The binder covers a mostly helical surface on a tick transposon protein from Ixodidae, where nonpolar side chains lie among serines, acidic residues and neighbouring loops. The binder itself is a 91-residue minibinder that meets this surface mainly through two helices.

The target sequence, possibly one domain of the protein: MQEFLELQTKRRLQSHETIVEYMYSKNAILNKAPYRLAEEERISLILSGIEDDTWAHPLAAQLCGTVTELIDRAALLDARRRTTLCAENDKKPSSSTASRGQG

The starting binder: SSEFSKYEIEVTATEAKAQRFIAFVSRMAKRHGFRVDAELKEPIRDDDGTPQYLLRLKLKLPPDPEENEILLYIIRMFFRAFRLRITIRKQ

Folding the sequences together gives this model.
């Protein structure tokens, strides 16, 4: 139990990874909890590891009901920011992740 | 009564956030078999005139201290995700 708390507390969003990579990795750690975690409890723990207010505030405001929804919203927001910030440099990276224009 | 571990949480928040916190903790209580009693104190206004409520949650957690630690941590992190500092006091 204390091992789980330390493990999940140490897993925080790092500068070299995407928000989506973080969320998948954090959720996988939460699956190891000795305690059944509801989706909204998982969302709370995922968001608590995000120190960057440009992510933490808009994601908290989304009022997501599931981790899948949270990841989907984060992926959309990430794609929008990449388009806005680095439009000249963002040459449609080869990836399987959803983008804003992907229908 | 004395076989539960009793805690009190205090936080100041807008009414909308306070209701979300009450709902979250109440659903958590139902899932995990603990009890919560919520009280919204009379609001005060902040600098921009927005009413801020003192939310007091009285929790009756299971007697297992390790389970209590996890439950309290999850609750603390829920408030922290909204940038709210809370005070948790064992009674």
């Amino acid at each position: 139990m204390q091992e789980f708390l330390e493990l999940q507390t140490k897993r925080r969003l790092q500068s070299h990874e995407t928000i989506v990579e973080y969320m998948y990795s954090k959720n996988a750690i939460l699956n190891k909890a000795p305690y059944r975690l509801a989706e909204e409890e998982r969302i709370s723990l995922i968001l608590s590891g995000i120190e960057d207010d440009t992510w933490a505030h808009p994601l908290a405001a989304q009022l997501c009901g599931t981790v899948t929804e949270l990841i989907d919203r984060a992926a959309l927001l990430d794609a929008r920011r990449r388009t806005t910030l680095c439009a000249e440099n963002d040459k449609k990276p080869s990836s399987s992740t959803a983008s804003r224009g992907q229908g | 009564s004395s076989e539960f571990s009793k805690y009190e949480i205090e936080v100041t928040a807008t009414e909308a956030k306070a209701q979300r916190f009450i709902a979250f903790v109440s659903r958590m209580a139902k899932r995990h078999g603990f009890r919560v009693d919520a009280e919204l104190k009379e609001p005060i206004r902040d600098d921009d005139g927005t009413p801020q409520y003192l939310l007091r949650l009285k929790l009756k957690l299971p007697p297992d201290p390790e389970e209590n630690e996890i439950l309290l941590y999850i609750i603390r992190m829920f408030f922290r995700a909204f940038r709210l500092r809370i005070t948790i006091r064992k009674q």

Every complex here is computed, and every binding outcome is predicted from those models rather than measured. Each round makes one swap in the template, the best binder so far.

Tyr73, on the binder's second helix, touches target Leu5, Gln8 and Leu45 and hydrogen-bonds to Gln8 and Thr9. What's the likely effect of Tyr73 to Leu?

Prediction: Likely a large loss in binding. The model cannot place the variant reliably, and the template stands. Leucine has neither a ring nor a polar group, so the lost flat surface or hydrogen bonding may be responsible.

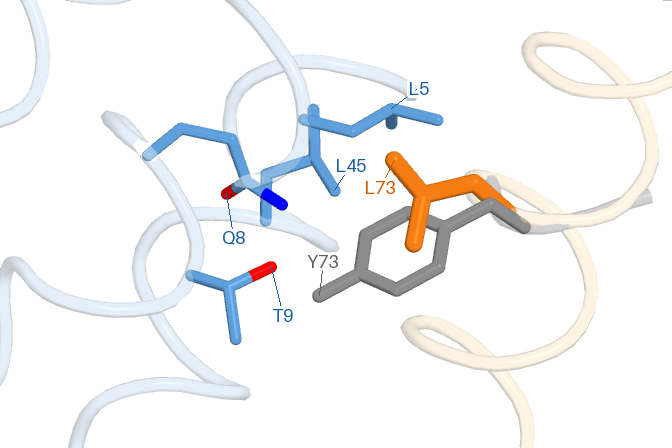
Tyr73 to Leu, laid onto the earlier pose, with the old side chain gray, the new one orange, and target Leu5, Gln8, Thr9 and Leu45 blue. Dashes in these pictures mark polar contacts in a single prediction; the discussion ignores those that don't recur across predictions.

On the binder's first helix, Arg27 forms a salt bridge with target Glu40. Does Arg27 to Gln favour binding or disfavour it?

Prediction: It disfavours modelled binding. No trustworthy bound arrangement emerges, and the swap is dropped. Shorter, neutral glutamine cannot supply the charge pairing, which probably explains the loss.

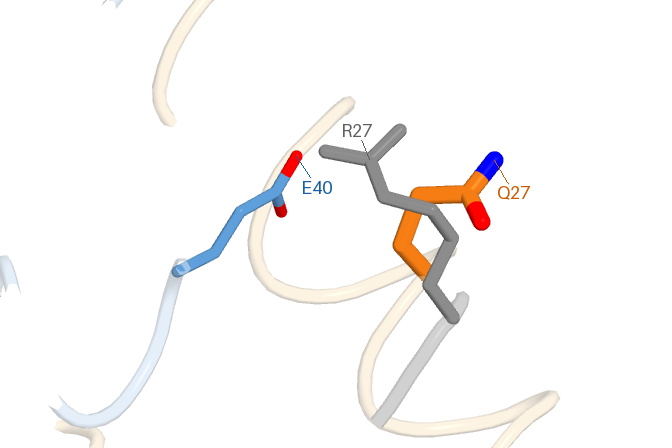
Arg27 to Gln beside target Glu40.

Phe82, at the end of the binder's second helix, rests against target Ala60. Does Phe82 to Leu make the binder bind better?

Prediction: No, expected binding stays about the same. Leucine still reaches Ala60, suggesting that a smaller nonpolar group suffices. Binder Arg80 also moves clear of the like-charged target Arg12, without evident benefit. The template keeps Phe82.

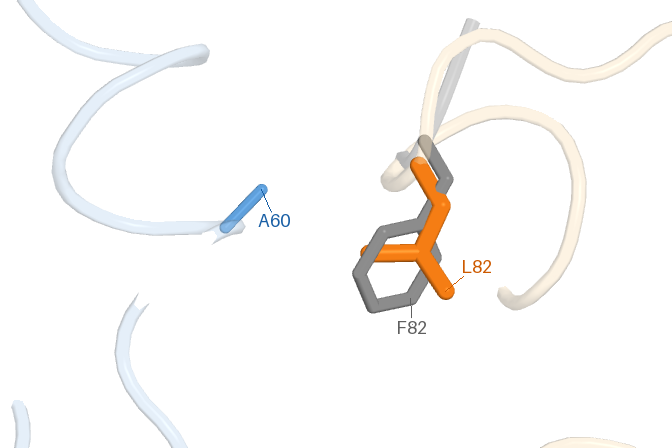
Phe82 to Leu beside target Ala60.

One turn back, binder Phe78 lies against target Ser44. What's the likely effect of Phe78 to His?

Prediction: Likely a gain in binding. Histidine keeps the contact and adds a hydrogen bond to Ser44, so a polar ring seems a better partner for the serine. His78 joins the template.

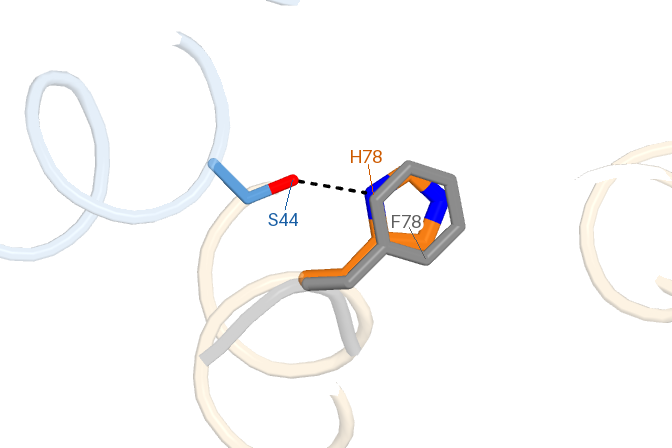
Phe78 to His beside target Ser44.

His32, on the binder's first helix, touches and hydrogen-bonds to target Glu41. Does His32 to Arg favour binding or disfavour it?

Prediction: It favours computed binding. Arginine forms a salt bridge with Glu41, hydrogen-bonds to the backbone of target Arg36 and meets Tyr35 in the same loop. Its reach and dependable positive charge plausibly suit this acidic patch. Arg32 is carried forward.

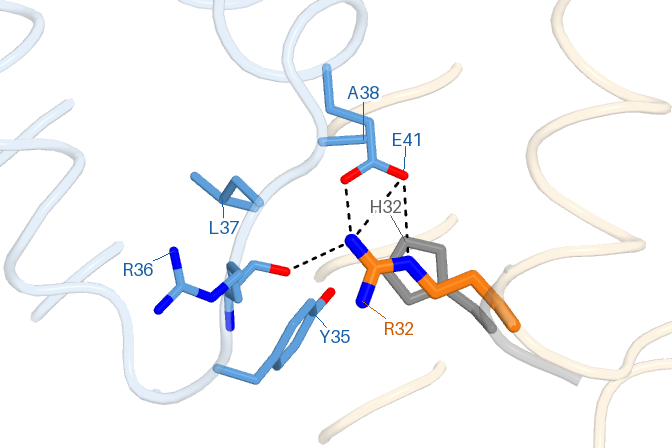
His32 to Arg with target Tyr35, Arg36 and Glu41.

Met77, on the binder's second helix, spans target Leu45 and Ser48. Does Met77 to Phe improve binding?

Prediction: No, the variant is expected to bind worse. Phenylalanine keeps Ser48 but loses Leu45, while binder Arg32 and Phe82 part from target Tyr35 and Leu63, respectively. The bulky, rigid ring may shift the fit. Met77 stays.

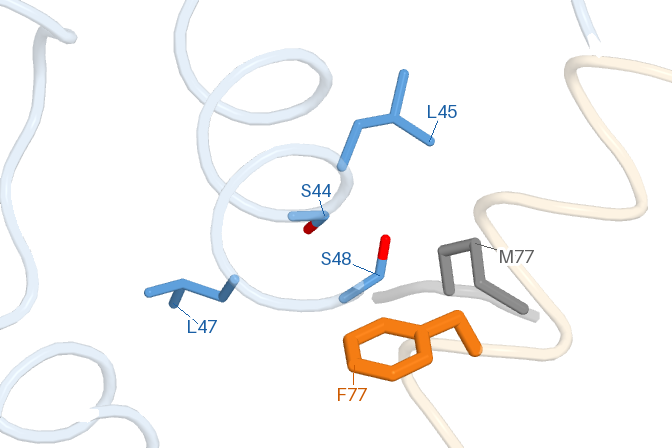
Met77 to Phe with target Ser44, Leu45, Leu47 and Ser48.

Further along that helix, binder Arg80 has no consistent target partner in the current template. What's the likely effect of Arg80 to Ile?

Prediction: Likely a loss in binding. Isoleucine only grazes target Ser48, and binder Phe82 loses target Leu63. The contacts explain little, though isoleucine's branching near the backbone may suit a helix less well. Arg80 remains.

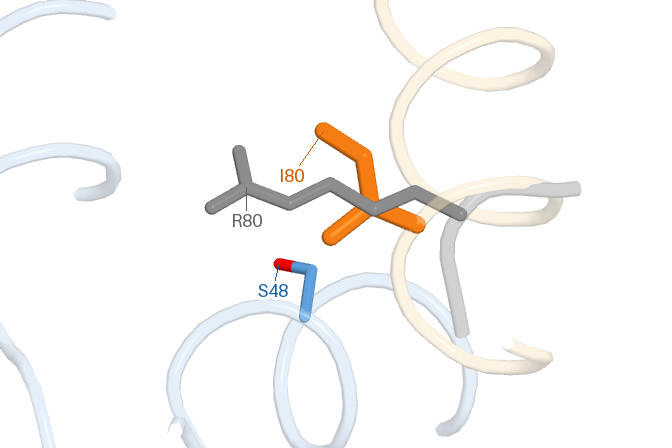
Arg80 to Ile near target Ser48.

Phe24, on the binder's first helix, leans against target Glu40. Does Phe24 to Arg favour binding or disfavour it?

Prediction: It strongly disfavours modelled binding, leaving the binder's placement uncertain. Although arginine could in principle pair with the glutamate, the ring's shape and nonpolar surface appear to matter more. The template keeps Phe24.

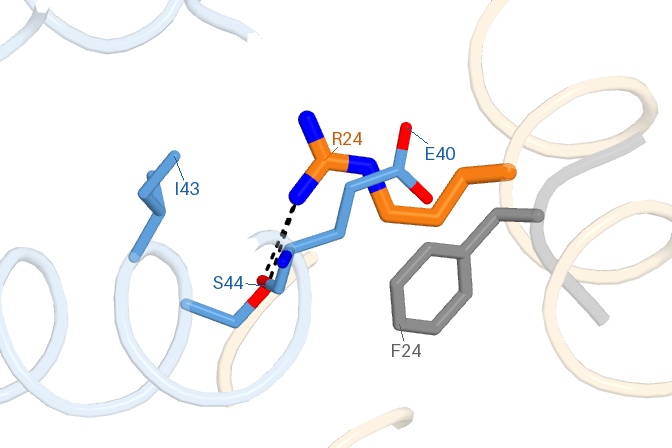
Phe24 to Arg with target Glu40, Ile43 and Ser44.

A turn earlier, binder Arg20 contacts target Leu63. Does Arg20 to Phe make the binder hold the target better?

Prediction: No, computed binding is far worse, and no reliable complex emerges. A ring might seem a natural neighbour for leucine, so the old contact does not explain the loss. Arg20 stays.

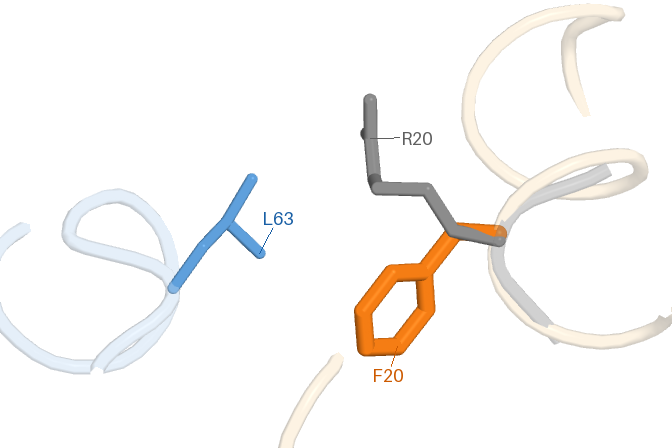
Arg20 to Phe, laid onto the earlier pose, near target Leu63.

Ile70, on the binder's second helix, sits among target Met1, Phe4, Leu5 and Tyr35. What's the likely effect of Ile70 to Phe?

Prediction: Likely a gain in binding. The ring gives up Leu5, keeps the others and reaches target Ala33, Pro34 and Leu37, probably filling this nonpolar patch more fully. Elsewhere, binder Ile74 gains target Leu37, and binder Arg83 hydrogen-bonds to the backbone of target Glu51. Binder Arg32 and Phe82 lose target Tyr35 and Leu63, respectively. Phe70 enters the template.

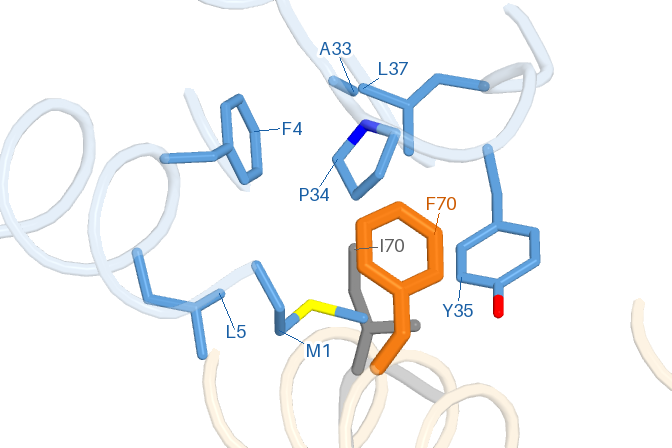
Ile70 to Phe among target Met1, Phe4, Leu5, Ala33, Pro34, Tyr35 and Leu37.

Binder Tyr73 still touches target Leu5, Gln8 and Leu45, with hydrogen bonds to Gln8 and Thr9. Does Tyr73 to His favour binding or disfavour it?

Prediction: It favours binding in the model. Histidine retains only the Leu5 contact and the hydrogen bond to Gln8. Set beside the leucine result, this suggests a preference for a ring that can hydrogen-bond, though the contacts do not show why histidine beats tyrosine. His73 is adopted.

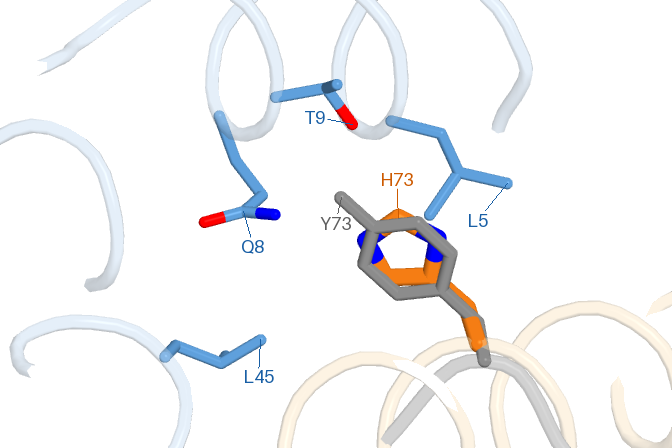
Tyr73 to His with target Leu5, Gln8, Thr9 and Leu45.

In this template, binder Met77 again lies across target Leu45 and Ser48. Does Met77 to Ala strengthen binding?

Prediction: No, expected binding is about the same. Alanine keeps Leu45 but not Ser48. Binder His73 settles against target Gln8, while binder Phe70 loses target Pro34. Given phenylalanine's result here, touching Leu45 without crowding may count for more than filling space. Met77 is retained.

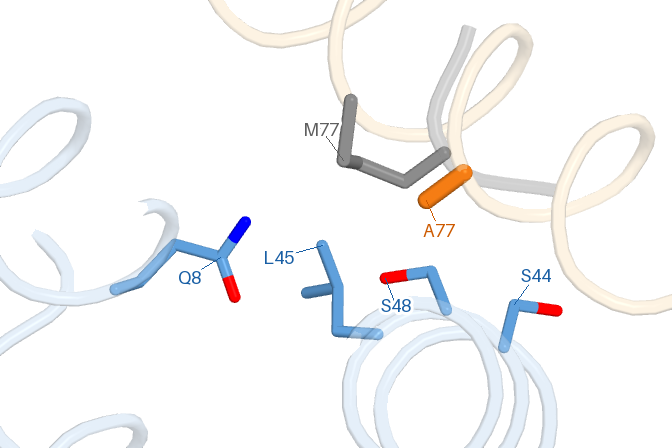
Met77 to Ala with target Gln8, Ser44, Leu45 and Ser48.

Leu71, on the binder's second helix, touches target Tyr35 in the starting design but now has no lasting partner on the target. What's the likely effect of Leu71 to Ile?

Prediction: Likely no real change. Isoleucine finds no regular partner either, so the target probably senses little of this conservative swap. The template is unchanged.

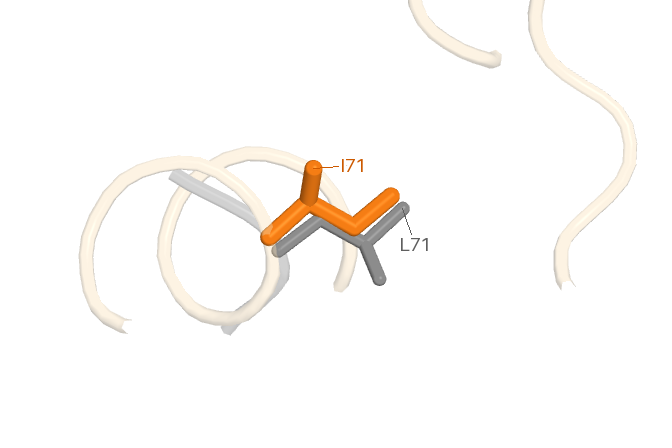
Leu71 to Ile, with no target residue close enough to be drawn.

Nearby, binder Glu69 rests on target Leu5. Does Glu69 to Met favour binding or disfavour it?

Prediction: Neither, the model suggests. Methionine keeps Leu5 and adds target Gln2, but binder Phe70 and Arg80 lose target Pro34 and Ser48, respectively. These changes may cancel or simply be minor. Glu69 stays.

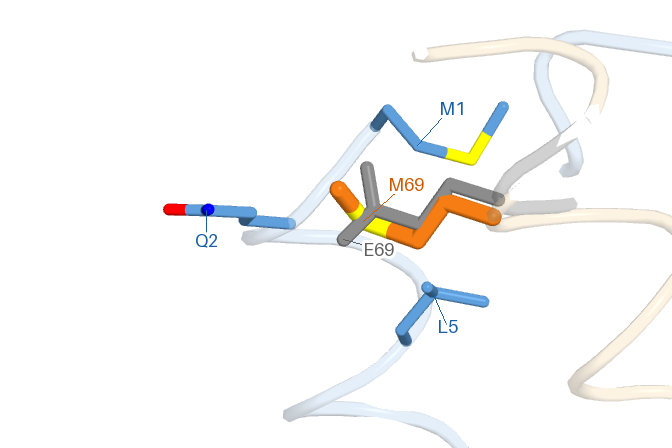
Glu69 to Met with target Met1, Gln2 and Leu5.

Glu66, early in the binder's second helix, contacts target Met1. Does Glu66 to Ala make binding better?

Prediction: No, computed binding holds roughly level. Alanine just brushes target Met1 and Tyr35, implying that the longer, charged side chain contributes little. The swap is set aside.

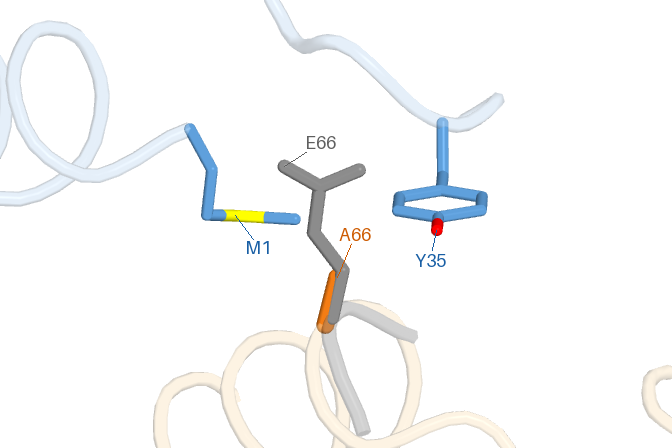
Glu66 to Ala near target Met1 and Tyr35.

Binder Glu69, still against target Leu5, carries a negative charge. What's the likely effect of reversing it with Glu69 to Lys?

Prediction: Likely no real change. Lysine touches Leu5 too. Acidic, neutral and basic side chains fare alike here, so charge seems unimportant. The template keeps Glu69.

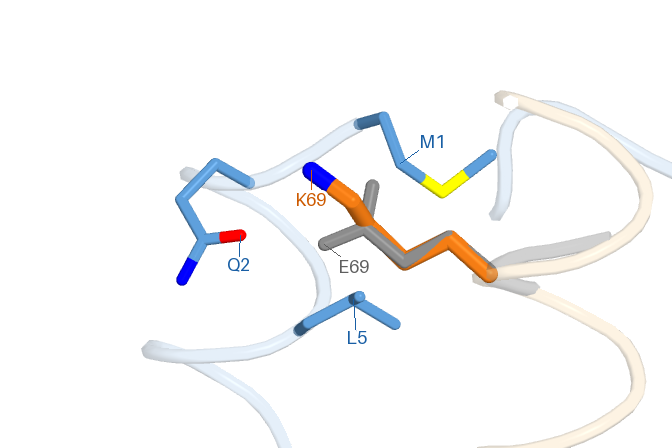
Glu69 to Lys with target Met1, Gln2 and Leu5.

The best design overall combines Phe78 to His, His32 to Arg, Ile70 to Phe and Tyr73 to His. It is predicted to bind far better than the start, with a confidently modelled interface.

Its sequence: SSEFSKYEIEVTATEAKAQRFIAFVSRMAKRRGFRVDAELKEPIRDDDGTPQYLLRLKLKLPPDPEENEFLLHIIRMHFRAFRLRITIRKQ

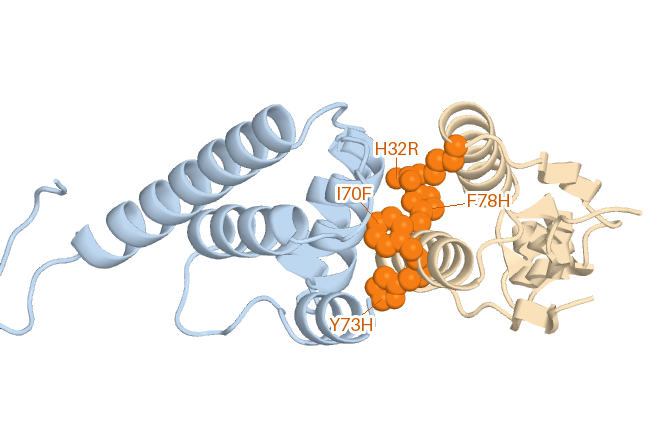
The whole final complex, target pale blue and binder pale orange, with side chains that differ from the start as orange spheres.

On the binder's first helix, the predictions favour arginines at 27 and 32 facing target Glu40 and Glu41. Binder Arg31 pairs with both, though no swap tests it. They also favour keeping binder Phe24, as well as Arg20, even though that arginine has no steady target contact in the final model.

On the binder's second helix, they favour a large nonpolar ring at 70, against target Met1, Phe4 and the loop around Tyr35. Compact, hydrogen-bonding rings suit binder positions 73 and 78, facing target Gln8 and Ser44. Binder positions 66, 69, 71 and 82 tolerate the swaps tried, and 77 accepts methionine or alanine. The predictions argue against leucine at 73, arginine at 24 and phenylalanine at 20 above all, and also against glutamine at 27, phenylalanine at 77 and isoleucine at 80.